# Editing a minibinder against cytochrome C

The target is cytochrome C: MKRPAMILLATAFCTPVSADDLVSRGRDIAELNCSPCHAVSATDTSKHPEAPPMRDLAKRYPLDALEEAFVEGIYSGHPDMPEFKATSEQVEALLAYLDTIQTP

The starting minibinder, 93 residues long: SKREEVREAFRLGQRLFERAQEQMERTGSRTFDASEIDFSPEDMEALRRFEELRKRYSREEIIEAAREDPDLKDPDMLYFMLAAVIRKLRRRR

Co-folded model of the target and the binder:
């Protein structure tokens, strides 16, 4: 049997990625790209002694500045940190996750 | 010279960064809202100088010059903070 034409309207509010999905993707990105050296969760310890825990980044930098850095593909000021460059969507997810773990 | 121009822009920009941090502390936010920052004439001069630098020099050239000034705390992040401020101001139109 053929499909009705109204399938076309399935529709304008096809869901955006939910906040939980965005955070979960950001966690995966942090675990893949940052966890070799950085603590990437709320309670772990960085593997590299000079790599600050990711939960402390907002104490030092507005997340907006980190966004620019990740999108542009920055070589950090730390000589042992490899370049990390990501798409805007990946950066959005990463920052959403980082926001959930920042300490006061 | 390039070094002096970068130093002047970035030392002024460092003060703007400090005010952005104050806004974030006051609001409990980890991002800043450029429309709510009270930009001083000094802040606007820092942004203007930064824009002029970017017209003449690459990002790497600017950051390398800034790293040579020991009085700048984190020139890489300061570069990106200034870029973020300008991007946000342009979005406001």
């Amino acid at each position: 049997m053929k499909r009705p034409a109204m399938i076309l309207l399935a529709t304008a509010f096809c869901t955006p990625v939910s906040a939980d999905d965005l955070v979960s993707r950001g966690r995966d990105i942090a675990e893949l790209n940052c966890s070799p050296c950085h603590a990437v969760s709320a309670t772990d310890t960085s593997k590299h002694p000079e790599a600050p825990p990711m939960r402390d980044l907002a104490k030092r930098y507005p997340l907006d500045a980190l966004e620019e850095a990740f999108v542009e593909g920055i070589y950090s000021g730390h000589p042992d940190m490899p370049e990390f460059k990501a798409t805007s969507e990946q950066v959005e997810a990463l920052l959403a996750y980082l926001d959930t773990i920042q300490t006061p | 010279s390039k070094r002096e121009e970068v130093r002047e822009a970035f030392r002024l920009g460092q003060r703007l960064f400090e005010r952005a941090q104050e806004q974030m502390e006051r609001t409990g936010s980890r991002t800043f809202d450029a429309s709510e920052i009270d930009f001083s004439p000094e802040d606007m001069e820092a942004l203007r100088r930064f824009e002029e630098l970017r017209k003449r020099y690459s990002r790497e050239e600017i950051i390398e010059a800034a790293r040579e000034d020991p009085d700048l705390k984190d020139p890489d992040m300061l570069y990106f903070m200034l870029a973020a401020v300008i991007r946000k101001l342009r979005r406001r139109r």

Every structure and effect described here comes from a computer prediction, not a measurement.

## A83I

Would the A83I mutant hurt the binder's grip on the target?

No, predicted binding holds about steady. The edit puts a larger, branched side chain on the binder's helix 4. Neither version settles into a reliable position on the target, so there are no contacts to interpret. The starting design remains the baseline, the design on which the next mutant is built.

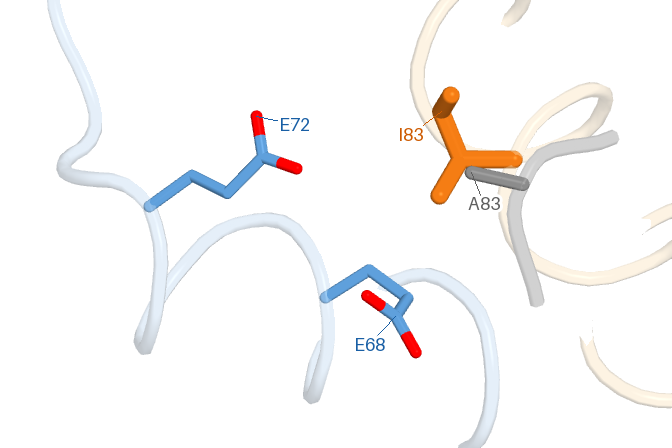
A83I near target E68 and E72, with the old side chain in gray, the new one in orange and target residues in blue. Dashes in these pictures mark polar contacts in a single prediction; the text follows the consensus of the predictions, so the two can differ.

## F80L/K88F

What effect does F80L/K88F have on the binder's affinity for the target?

Predicted affinity decreases. Helix 4 gives up an aromatic ring at one position and trades a positive charge for a ring at another. The binder's placement is still uncertain, so contacts cannot explain the loss. Both edits are dropped.

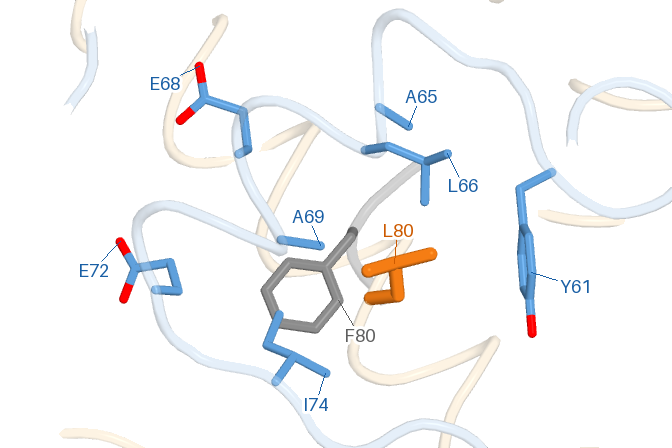
F80L with target Y61, A65, L66, E68, A69, E72 and I74.

## T31N/M77P

Suppose T31N/M77P is introduced into the binder. What happens to its binding?

It is predicted to improve, and the binder now takes up a well-defined position. Its loop residue N31 rests against target D64, while P77 in helix 4 meets target R60 and Y61. Proline restricts the backbone and often suits the first turn of a helix, so it may steady this end of helix 4, though the two edits cannot be judged separately. Both enter the baseline.

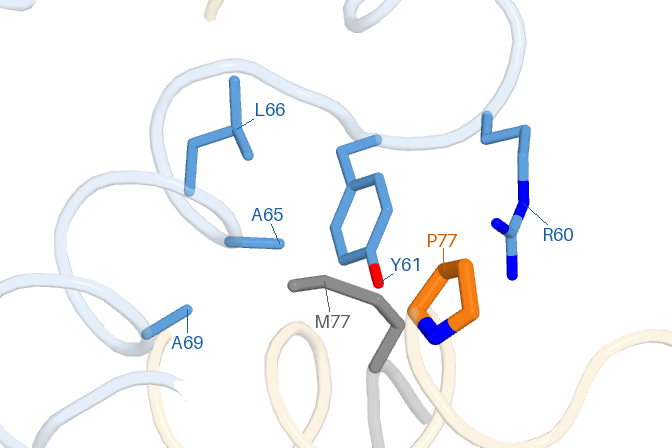
M77P with target R60, Y61, A65, L66 and A69.

## D76I/F80Y

Does D76I/F80Y render the binder less effective at binding the target?

No, it is predicted to be more effective. In helix 4, D76 only grazes target R60, Y61 and Y75, whereas I76 sits against target S76. Binder Y80 keeps the ring's contacts with target A65, E68 and A69 and adds a hydrogen bond to the backbone of target Y75.

In helix 3, R59 and I63 come to lie against target Y75, while R67 loses a hydrogen bond to the backbone of target S76. The new hydroxyl, the added packing or both could explain the gain. The pair is carried forward.

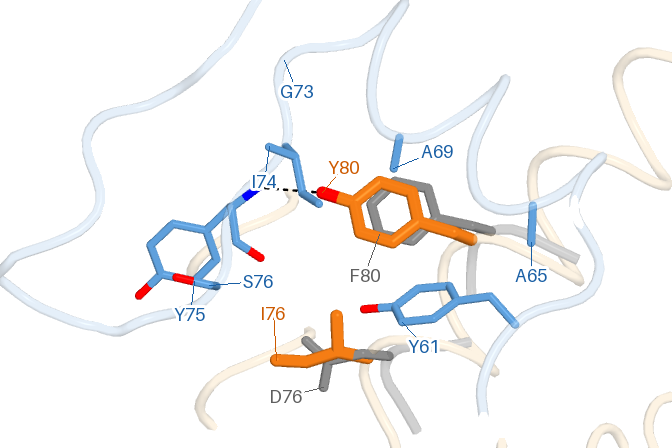
D76I/F80Y with target Y61, A65, A69, G73, I74, Y75 and S76.

## F32A/E64L

Does F32A/E64L weaken binding?

Yes, it is predicted to. In the binder's loop, A32 still touches target P62 and keeps the backbone hydrogen bond to target D64, but no longer packs against that aspartate. In helix 3, L64 cannot make glutamate's hydrogen bond to target Y75 and hardly reaches the ring. Among other shifts, binder F17 loses contact with target P62. Thinner packing around the loop and the missing hydrogen bond are both plausible causes. The baseline is unchanged.

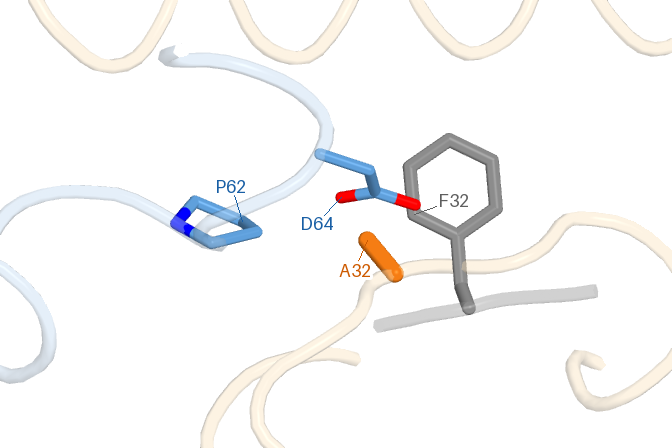
F32A with target P62 and D64.

## R87L

Would the R87L mutant loosen the binder's hold on the target?

Yes, it is expected to weaken binding. R87 in helix 4 forms a salt bridge with target E68, and leucine touches the same glutamate without offering a countercharge. Binder Y80 and A83 also lose touch with target E68. New contacts appear elsewhere, including binder A84 with target A65, but they apparently do not make up for the charge pair. R87 stays.

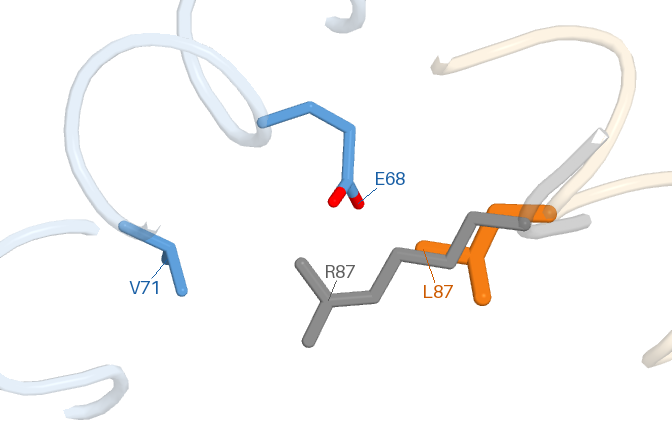
R87L with target E68 and V71.

## R59K

How does R59K affect affinity for the target?

Computed affinity increases. At this helix 3 position, lysine does what arginine does: it hydrogen-bonds to the backbone of target E72 and G73, lies against target Y75 and pairs with target E83. The differences arise in helix 4, where Y80 gains contact with target I74 and R87 adds packing against target E68. The slimmer side chain may let the binder seat better, though its own contacts do not explain the gain. K59 joins the baseline.

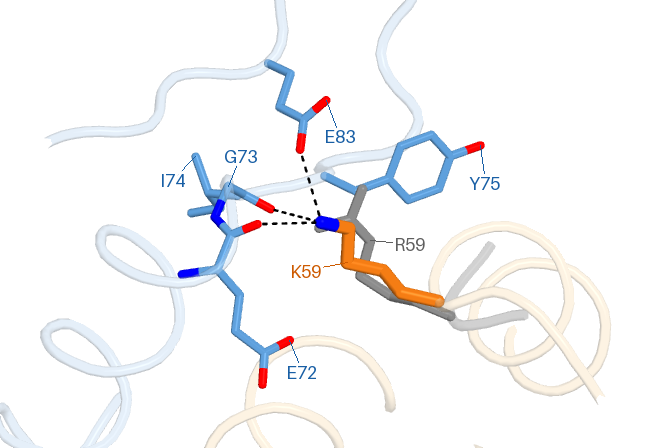
R59K with target E72, G73, I74, Y75 and E83.

## K59R/I63L

Suppose the binder takes on K59R/I63L. How does its binding respond?

It is predicted to weaken sharply. Binder R59 keeps lysine's partners, and L63 still touches target Y75. However, binder E64 stops packing against that tyrosine, and binder Y80 loses both its contact with target I74 and a hydrogen bond to the backbone of target G73.

Undoing the previous edit probably accounts for part of the drop. Its size suggests that leucine also fits less well than isoleucine, which branches closer to the backbone. Neither edit is kept.

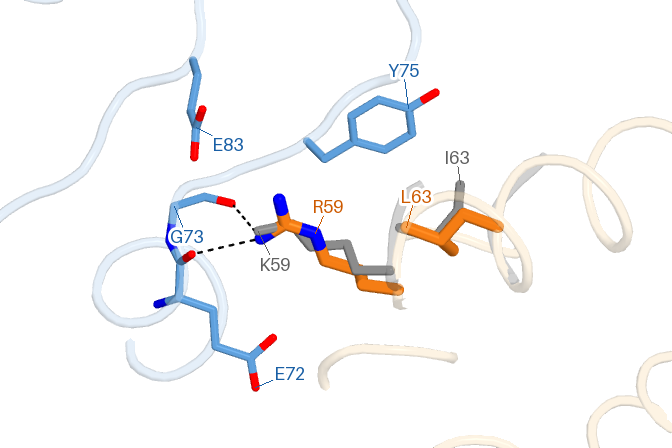
K59R/I63L with target E72, G73, Y75 and E83.

## F32I/A34L

Does F32I/A34L make the design a less effective binder?

No, it is modelled as a more effective one. In the binder's loop, I32 retains the contact with target P62 and the backbone hydrogen bond to target D64, while giving up phenylalanine's packing against that aspartate. Binder position 34 has no lasting target contact as either alanine or leucine, and binder A84 loses touch with target E68.

These contacts do not explain the improvement, although better packing of the loop against the binder itself is one possibility. Both edits pass into the baseline.

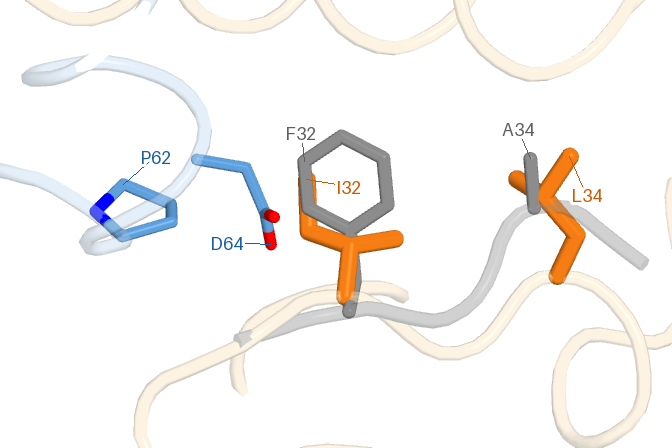
F32I/A34L with target P62 and D64.

## N31R/I76F

Is binding weakened by N31R/I76F?

Yes, predicted binding falls steeply, even though both new side chains touch more of the target. Binder R31 adds contact with target L63 and salt bridges with target D64 and E67. Binder F76 spreads beyond target S76 to Y61, I74 and Y75, while binder Y80 loses contact with target I74.

The new ring may crowd binder Y80, or the arginine may strain the loop. Extra contacts do not guarantee a better predicted fit, and the baseline keeps N31 and I76.

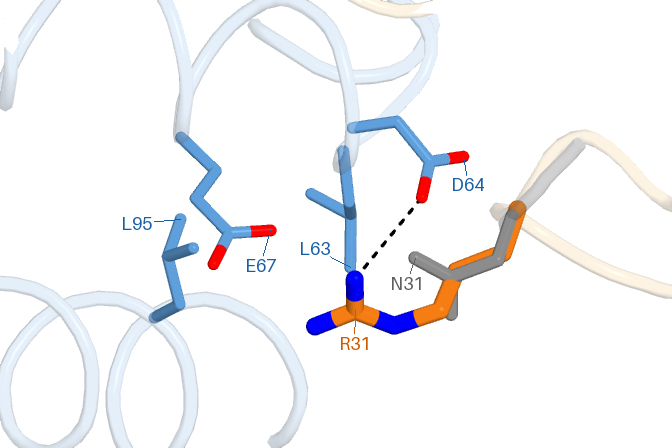
N31R with target L63, D64, E67 and L95.

## R30M/R87A

Would the R30M/R87A mutant hurt the binder's grip?

Yes, it is expected to weaken binding greatly. In the binder's loop, M30 preserves the backbone-to-backbone hydrogen bond with target L63, but loses arginine's salt bridge to target D99 and its hydrogen bond to that residue's backbone. Binder A87 scarcely reaches target E68, and binder Y80 slips off that glutamate too.

Two acidic target residues thus lose their positive partners. This agrees with R87L, although the share due to R30M is unknown. Both arginines are retained.

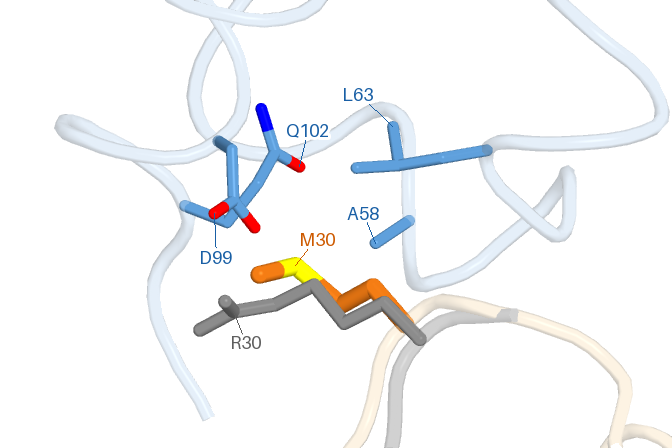
R30M with target A58, L63, D99 and Q102.

## I63Y/P77M

What does I63Y/P77M do to the binder's affinity?

Predicted affinity decreases by a wide margin. Binder Y63 still meets target Y75, but its helix 3 neighbour E64 stops packing there, and binder R67 loses its hydrogen bond to the backbone of target G77. Binder M77 keeps target Y61 and exchanges target R60 for A65 and L66. The bulky tyrosine may displace helix 3, and removing proline may loosen the start of helix 4. The baseline stands.

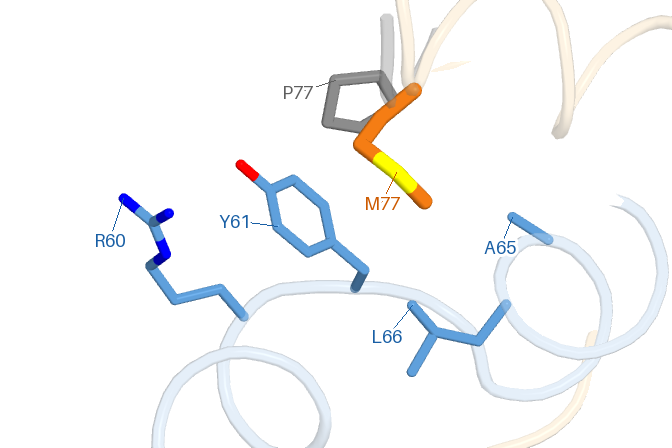
P77M with target R60, Y61, A65 and L66.

## E64F

Suppose E64F is introduced. What becomes of binding?

It is predicted to weaken. Binder E64 both hydrogen-bonds to target Y75 and rests against it, whereas F64 finds no stable partner on the target. Binder R67 gains a hydrogen bond to the backbone of target S76, apparently too little to compensate. Together with the earlier mutant containing E64L, this suggests that the position suits a polar partner for the tyrosine better than a hydrophobic one. E64 stays.

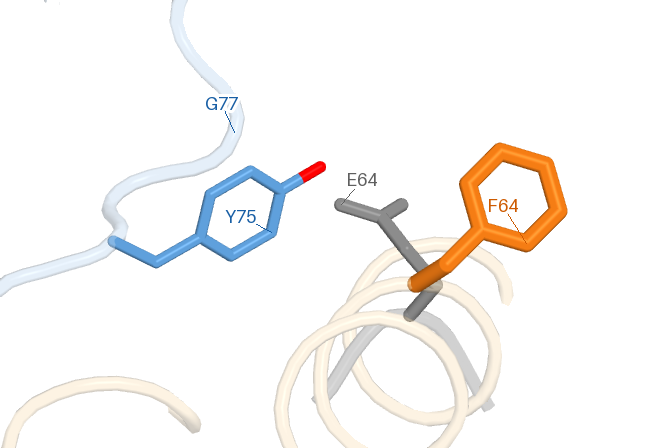
E64F with target Y75 and G77.

## R67E

Does R67E leave the binder less able to bind the target?

Yes, it is predicted to bind less well. R67 in helix 3 donates a hydrogen bond to the backbone of target G77, while glutamate makes no lasting contact. A shorter, negatively charged side chain cannot serve as a donor to a backbone carbonyl, which probably explains the loss. The edit is set aside.

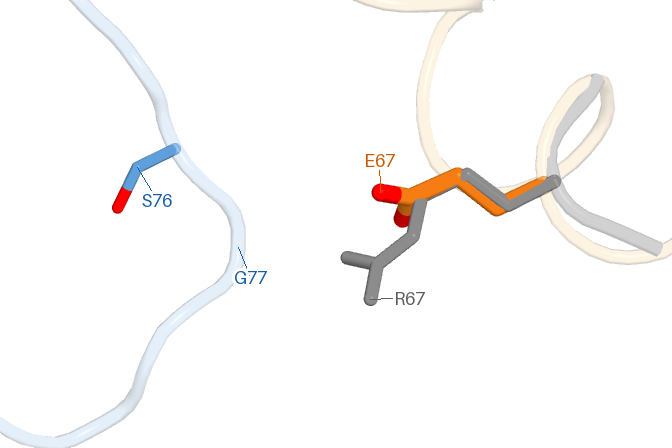
R67E with target S76 and G77.

## I76L

Does I76L weaken binding?

Yes, computed binding is weaker. Both side chains touch target S76 from helix 4, so the contacts offer no explanation. Since the two are equal in size and similarly hydrophobic, the difference may lie in where they branch. The baseline keeps I76.

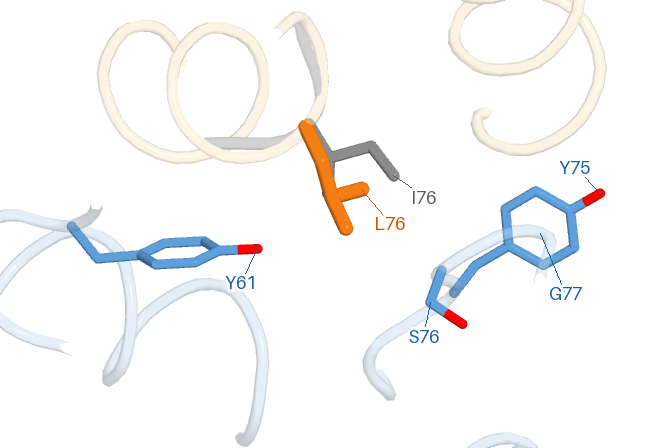
I76L with target Y61, Y75, S76 and G77.

## I63W/P77V

Would the I63W/P77V mutant reduce the binder's hold on the target?

Yes, the predicted loss is large. Binder W63 still touches target Y75, and binder V77 keeps proline's partners, target R60 and Y61. Yet binder E64 loses both its hydrogen bond and its packing with target Y75, and binder R67 lets go of the backbone of target G77.

The resemblance to I63Y/P77M suggests that a large ring at position 63 pushes its neighbours off the target. Both mutants also remove the proline, however, so the causes cannot be separated. Neither edit is adopted.

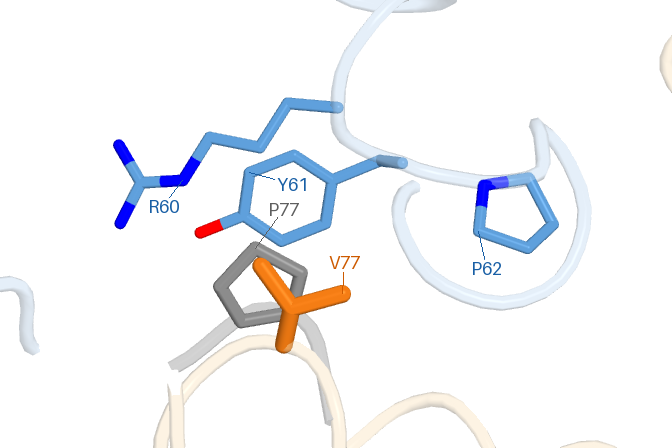
P77V with target R60, Y61 and P62.

## T31N/F32I/A34L/R59K/D76I/M77P/F80Y

Which design comes out best?

The baseline carrying these seven edits has a confidently modelled interface and is predicted to bind far better than the starting design.

Its sequence: SKREEVREAFRLGQRLFERAQEQMERTGSRNIDLSEIDFSPEDMEALRRFEELRKRYSKEEIIEAAREDPDLKDPIPLYYMLAAVIRKLRRRR

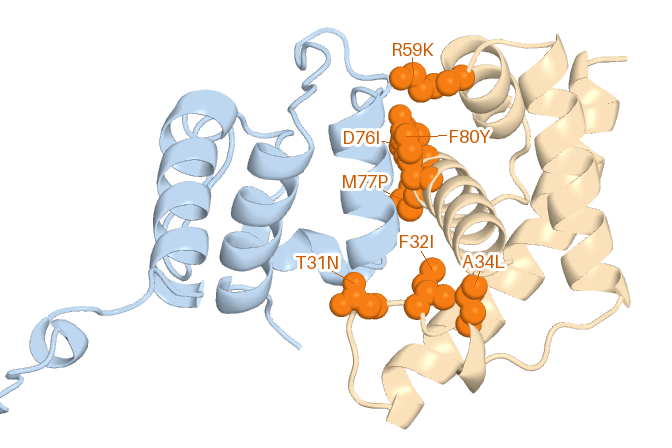
The whole final complex, with the target in pale blue, the binder in pale orange and side chains that differ from the start as orange spheres.

What does this target want from a binder?

The predictions favor complementary charges. Binder R30, R54, R87 and K88 pair with target D99, E72, E68 and D64 respectively, and binder D74 pairs with target R60. Of these, only R87 is tested by a single edit.

Around target Y75 and its loop, they favor a mix of hydrogen bonds and compact packing from helix 3: lysine at 59, isoleucine at 63, glutamate at 64 and arginine at 67. On helix 4, the preferred set is isoleucine at 76 against target S76, proline at 77 against target R60 and Y61, and tyrosine at 80, which both packs and bonds to the target's backbone. In the binder's loop, N31 and I32 cover target D64 and P62, with L34 carried along outside the interface.

The predictions argue against removing the salt bridge at binder position 87, making 64 hydrophobic or reversing the charge at 67. Aromatic rings at 63 or 76 also fare poorly, though only paired edits test them. Even leucine appears to be a poor substitute for isoleucine at those two positions, suggesting that side-chain shape matters there as well as hydrophobicity.